Mutations in a minibinder against a DUF504 domain-containing protein

The target was a DUF504 domain-containing protein from Euryarchaeota.

Target sequence: MIRMSFFRSKRPRDILNEIKWRGYPMHECTVHYLHRGAPGNTRTVRGSAIARLGHSFFEIEDGVSIPYHRIRMIEYRDEVVYRKNHGSGRSA

Starting binder sequence: GLSEKTIEKVKELIKERFEEFVKENNLNFEFKFIEVKEFKDDQGDPFYIFYVYFNKKGKREKMEVSLDEELSGIEEIIEEELEDLVQ

Predicted structure:
Amino acid sequence: MIRMSFFRSKRPRDILNEIKWRGYPMHECTVHYLHRGAPGNTRTVRGSAIARLGHSFFEIEDGVSIPYHRIRMIEYRDEVVYRKNHGSGRSA
Amino acid sequence: GLSEKTIEKVKELIKERFEEFVKENNLNFEFKFIEVKEFKDDQGDPFYIFYVYFNKKGKREKMEVSLDEELSGIEEIIEEELEDLVQ
């Protein structure tokens, strides 16, 4: 566990902005956010679909704003670099 | 949606914490006012951004506090945004 440990202590906004500012390819970034009704109640967007990184929300290509706190997980090059605190909300 | 009563209470909390933070850190910031805007995500679920306006050395500045309708984590969110002001 190397680079993933480094990112886990940071907020999703900070991670996404770090990837962008360091010149890392955003298309290798995957964002999973809360989306009721989808498998696992999450929707996935590639970093390339992000039109803008705002302070409190990011905008996707359709002009829709998603607040950073709805992000459940961020992957970079298939490694998890952010995961929201584990919930125990099982349907059992 | 947040009621007007709840919005005003959140504004009061943010102002109180902002001014306490300024005093604790011996900062030269002057609180001015807060505006709130409602946004909706891709499924129509609301979230709120409280825009905190203040003067820093005579210049108008802005801090943002982003909250869900449930106000989950409000104190931690406020503290994180305050800490960002001093980096």

All structures were predicted, and every binding outcome was computed from them rather than measured.

Trial 1. Our calculations indicated that Ser66Ala was about neutral toward complex formation. On the binder's third strand, Ser66 had only grazed target Ser56, Pro67 and His69, and alanine stayed in marginal contact with Ser56 and His69. The hydroxyl therefore seemed to contribute little. The starting design remained the incumbent, the best design so far.

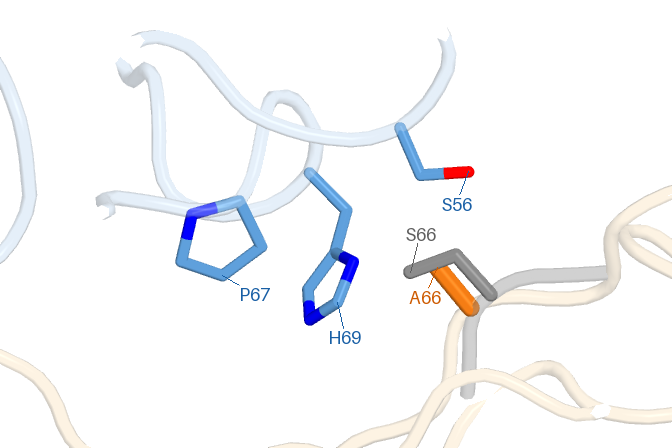
Ser66Ala is shown with the old side chain in gray, the new one in orange, and target Ser56, Pro67 and His69 in blue. Each close-up shows one of several predicted models, with close polar atoms joined by dashes; the text goes by what most predictions agree on, which may be fewer bonds.

Trial 2. After Ser66Ala and Val86Leu together, the binder was predicted to hold the target more tightly than the incumbent did. Ala66 again made only glancing contact, and position 86, in the binder's second helix, had no consistent target contact as valine or leucine. Binder Ile49 stopped packing against target Ser56. Since Ser66Ala alone had been neutral, the gain probably came from Leu86 or the combination, though the contacts did not explain it. Both mutations were carried forward.

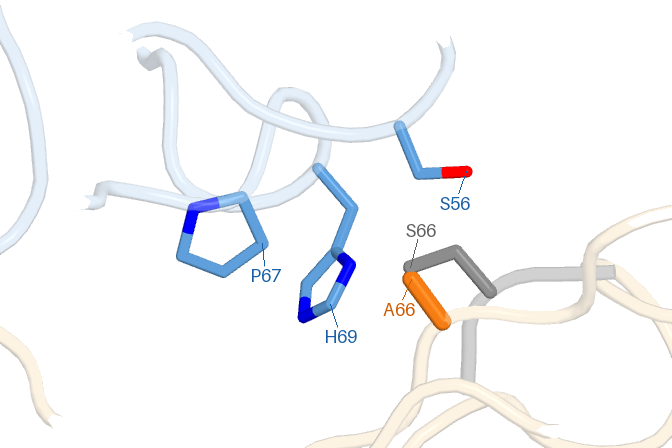
Ser66Ala is shown beside target Ser56, Pro67 and His69.

Trial 3. The computed effect of Asp68Asn on binding was strongly detrimental. From a binder loop, Asp68 had formed a salt bridge with target Arg70 and a hydrogen bond with target His69. Asparagine still lay against His69 but made neither bond, while binder Ile49 regained its contact with target Ser56. Asparagine is about the size of aspartate but neutral, so the missing charge was the likely cause.

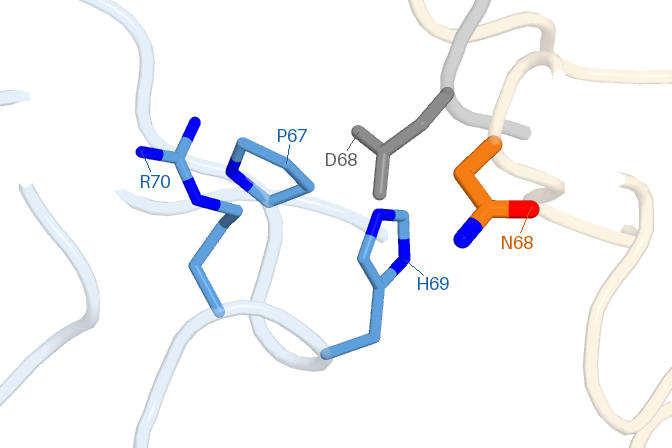
Asp68Asn is shown with target Pro67, His69 and Arg70.

Trial 4. The Phe47Ser variant performed far worse than the incumbent in the predictions. On the binder's second strand, Phe47 had rested against target Phe57, Ser65 and Pro67. Serine exchanged that packing for a hydrogen bond to target Arg70. Binder Phe39 picked up contacts with target Ser65 and Pro67, but binder Asp68 lost its bonds to target His69 and Arg70. A small polar group apparently could not replace the ring's broad nonpolar surface.

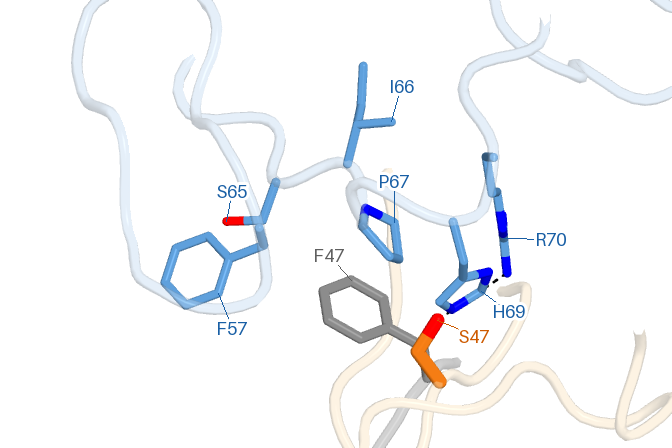
Phe47Ser is shown among target Phe57, Ser65, Ile66, Pro67, His69 and Arg70.

Trial 5. When Gln43His was applied, binding was expected to weaken sharply. Gln43, in a binder loop, had packed against target His35 and hydrogen-bonded to the backbone of target Arg36. Histidine kept only the packing, and the neighboring binder Asp42 lost its hydrogen bond to target Tyr33. The rigid ring may have been unable to place a donor where the long, flexible glutamine did.

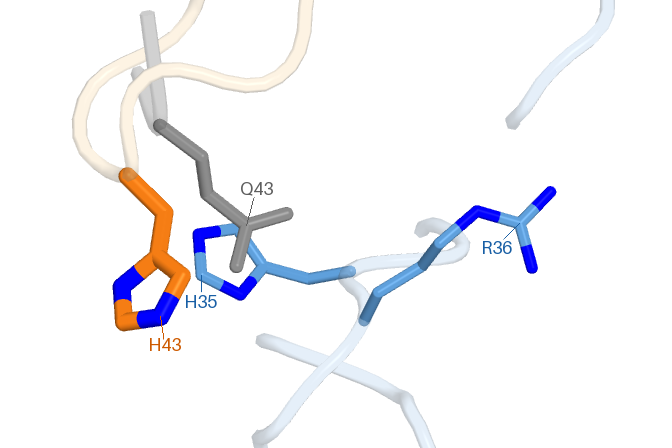
Gln43His is shown next to target His35 and Arg36.

Trial 6. Our calculations indicated that Glu64Asp strongly disfavored complex formation. On the binder's third strand, Glu64 had leaned on target His55 and hydrogen-bonded to target Ser56. Aspartate kept both interactions and added packing against Ser56, so the contacts did not account for the loss. Possibly a side chain shorter by one methylene could maintain them only in a less favorable geometry.

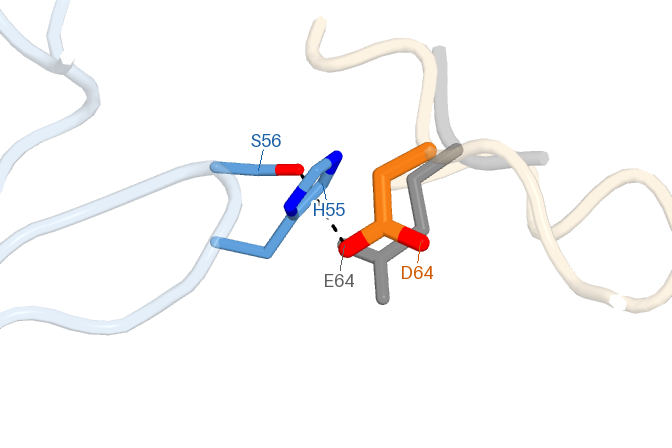
Glu64Asp is shown with target His55 and Ser56.

Trial 7. After Gln43Ser and Glu64Thr, the binder was predicted to hold the target far more loosely than the incumbent did. The complex could not be modelled reliably, leaving the new contacts unknown. Shortening may have cost binder residue 43 its hydrogen bond to the backbone of target Arg36, and binder residue 64 its hold on target His55 and Ser56. The effects of the two mutations could not be separated.

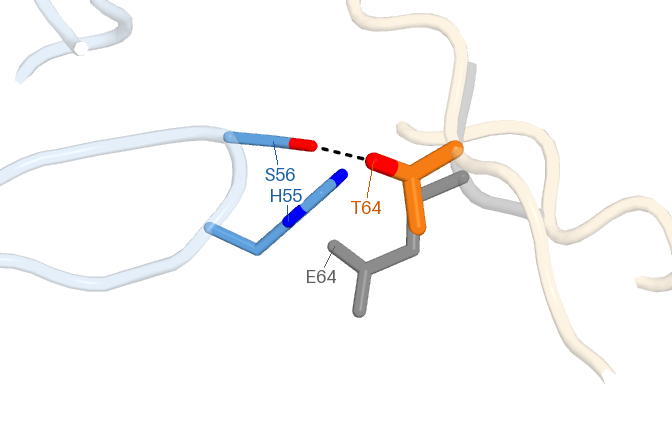
Glu64Thr is shown near target His55 and Ser56.

Trial 8. The modelled effect of Phe47Leu on binding was severely detrimental. Leucine preserved the packing against target Ser65 and Pro67 but lost target Phe57, and binder Asp68 no longer packed against or hydrogen-bonded to target His69. Hydrophobicity alone thus appeared insufficient. Phenylalanine's larger, flat ring was probably needed to meet the target's own aromatic ring.

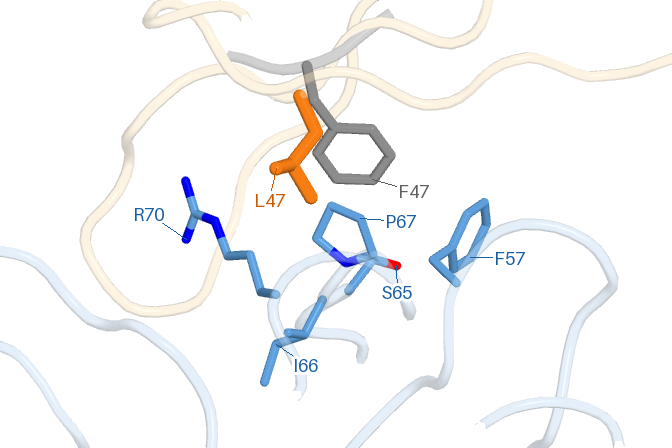
Phe47Leu is shown among target Phe57, Ser65, Ile66, Pro67 and Arg70.

Trial 9. The variant combining Glu64Asp with the reversion Ala66Ser was computed to perform far worse than the incumbent. No dependable binding arrangement emerged, so the fate of the third strand's contacts with target His55, Ser56 and His69 was unknown. Glu64Asp had caused a large loss alone and was the likelier culprit, although the restored serine could have contributed.

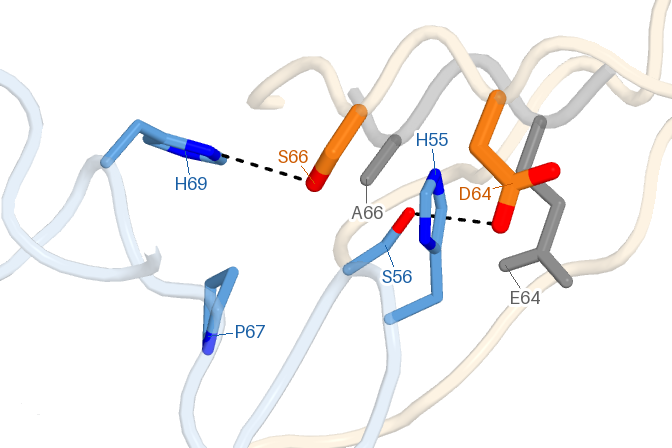
Glu64Asp and Ala66Ser are shown with target His55, Ser56, Pro67 and His69.

Trial 10. With Asp42Lys applied, contact with the target was expected to weaken. From its binder loop, Asp42 had hydrogen-bonded to target Tyr33 and His35, formed a salt bridge with target Arg43, and packed against target Tyr33, Val64 and Ile66. Lysine made no lasting contact, plausibly because Arg43 repelled it. Binder Asp41 also lost its salt bridge to target Arg70, and binder Gln43 left target His35. New contacts may have softened the loss: binder Asp41 and Gln43 met target Val64, and the backbone of binder Asp45 hydrogen-bonded to target Arg70.

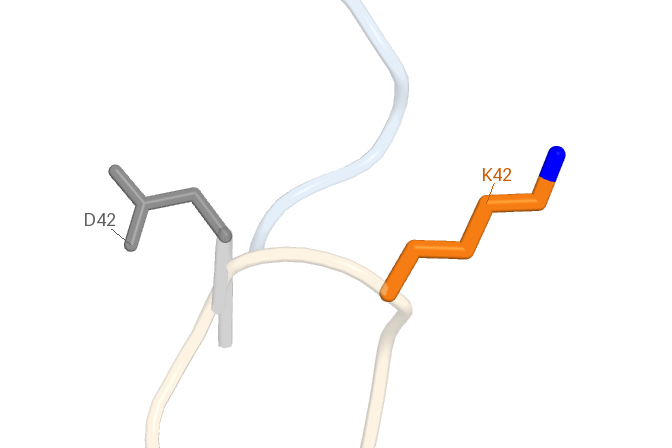
Asp42Lys is shown with the old binder laid onto the new pose, where no target residue is near enough to be drawn.

Trial 11. Our calculations indicated that Phe47Asp heavily disfavored complex formation. The binder could not be placed on the target with confidence. The mutation removed the ring that had covered target Phe57, Ser65 and Pro67, and a carboxylate would presumably be costly to strip of water against this largely nonpolar patch.

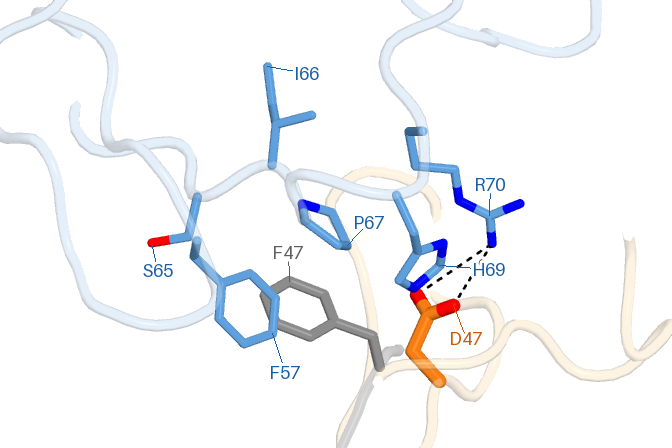
Phe47Asp is shown with target Phe57, Ser65, Ile66, Pro67, His69 and Arg70.

Trial 12. After Glu64Ser, the binder's predicted hold on the target was much looser than the incumbent's. The modelled complex was too uncertain to assign contacts. Serine can form hydrogen bonds, but it lacks glutamate's charge and probably fell short of target His55 and Ser56. Together with the aspartate result, this suggested that reach mattered here.

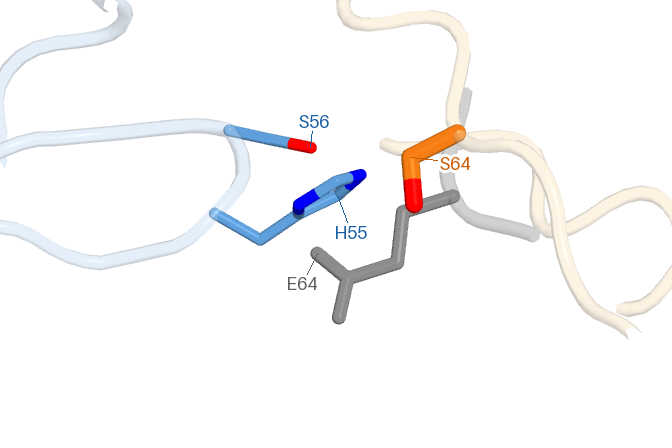
Glu64Ser is shown beside target His55 and Ser56.

Trial 13. The predicted effect of Ile49Val on binding was favorable. On the binder's second strand, isoleucine and valine both packed against target Phe57, while binder Asp68 lost its hydrogen bond to target His69. These contacts offered no clear reason for the gain. Valine retains the branching that suits a strand, and its smaller size may have let the surfaces settle together better. This variant became the incumbent.

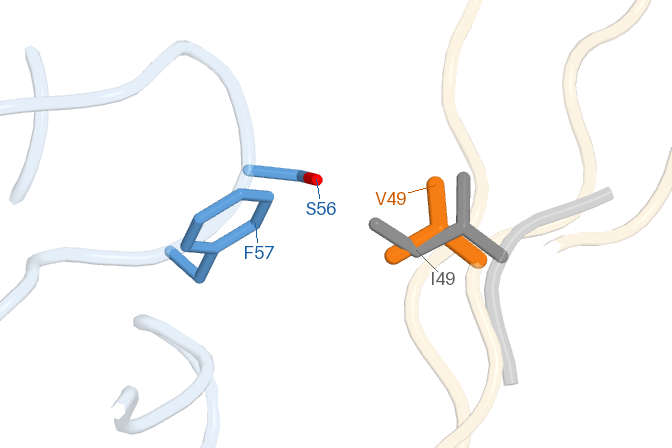
Ile49Val is shown next to target Ser56 and Phe57.

Trial 14. The Glu64Asn variant performed far worse than the incumbent in the calculations. In the incumbent, Glu64 packed against target His55 and Ser56 and hydrogen-bonded to the latter. With asparagine, no trustworthy pose was found. Being both shorter and uncharged, it probably could not reproduce glutamate's fit despite its capacity for hydrogen bonding.

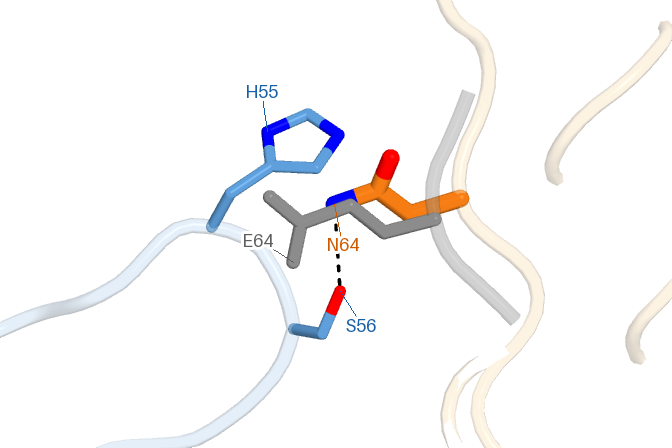
Glu64Asn is shown with target His55 and Ser56.

Trial 15. When Lys40Arg and Ala66Asp were applied, binding was expected to weaken greatly. In the incumbent, Lys40 on the first strand shared a backbone-to-backbone hydrogen bond with target Ser65, and the backbone of binder Ala66 bonded to target His69. The variant's placement was too doubtful to show whether either bond survived. Adding bulk and charge at position 66 was the more drastic chemical change, but neither mutation was tested alone.

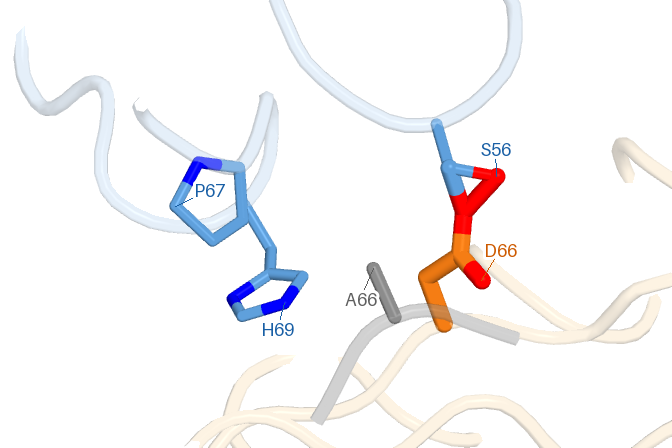
Ala66Asp is shown near target Ser56, Pro67 and His69.

Trial 16. Our calculations indicated that Leu67Glu disfavored complex formation. On the binder's third strand, Leu67 had only brushed target His69, whereas glutamate formed a salt bridge with target Arg90. Binder Gln43 gained packing against target Arg36, and binder Asp68 recovered its hydrogen bond to target His69. However, binder Lys40 lost its backbone bond to target Ser65, binder Asp41 stopped packing against target Arg70, and binder Val49 shifted from target Phe57 to Ser56. The new charge pair seemed to come at the expense of the sheet's fit, and the mutation was not kept.

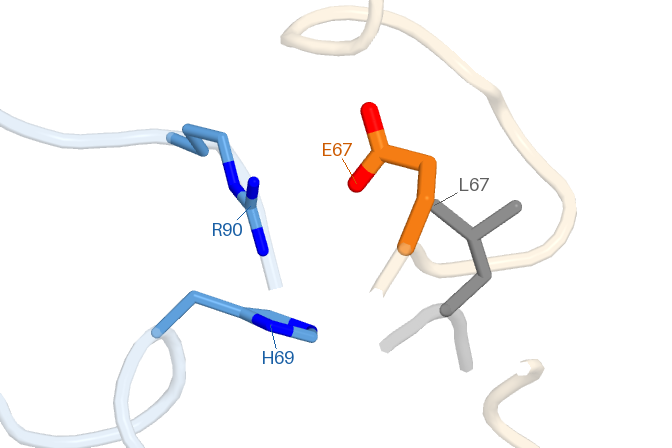
Leu67Glu is shown with target His69 and Arg90.

The best design was that of trial 13, carrying Ile49Val, Ser66Ala and Val86Leu. It was predicted to bind far better than the starting design, and its interface was modelled with confidence.

Final binder sequence: GLSEKTIEKVKELIKERFEEFVKENNLNFEFKFIEVKEFKDDQGDPFYVFYVYFNKKGKREKMEVALDEELSGIEEIIEEELEDLLQ

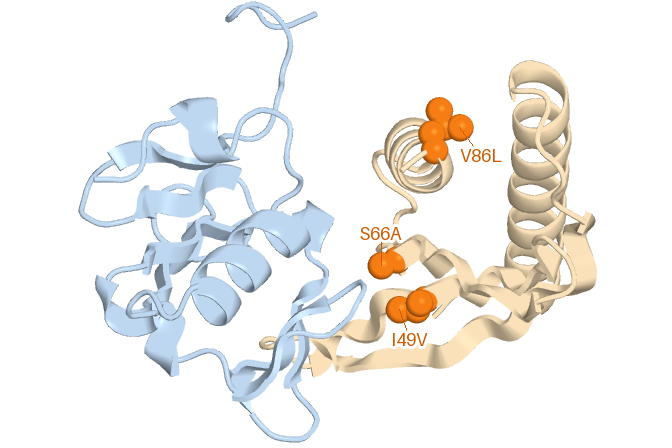
The final complex is shown with the target in pale blue, the binder in pale orange, and the side chains from Ile49Val, Ser66Ala and Val86Leu as orange spheres.

Overall, the predictions favored a nonpolar patch on the binder's sheet, with acidic side chains around it. Position 47 did best with an aromatic ring spanning target Phe57, Ser65 and Pro67, while binder Phe39 and a compact Val49 also met Phe57. Among polar binder residues, the preferences were Asp42 for target Tyr33, His35 and Arg43, Gln43 for the backbone of target Arg36, the full length of Glu64 for target His55 and Ser56, and Asp68 for target Arg70. Binder Ala66 and Leu86 were favored as a pair. Binder Asp41, Glu70, Glu81 and Asp84 also paired with target arginines in the final model, but their importance went untested.

The predictions argued against smaller or polar replacements for binder Phe47, shorter residues at 64, histidine at 43, a reversed charge at 42 and a neutral amide at 68. They also disfavored glutamate at binder position 67, where a new salt bridge came with lost backbone bonding and packing along the sheet.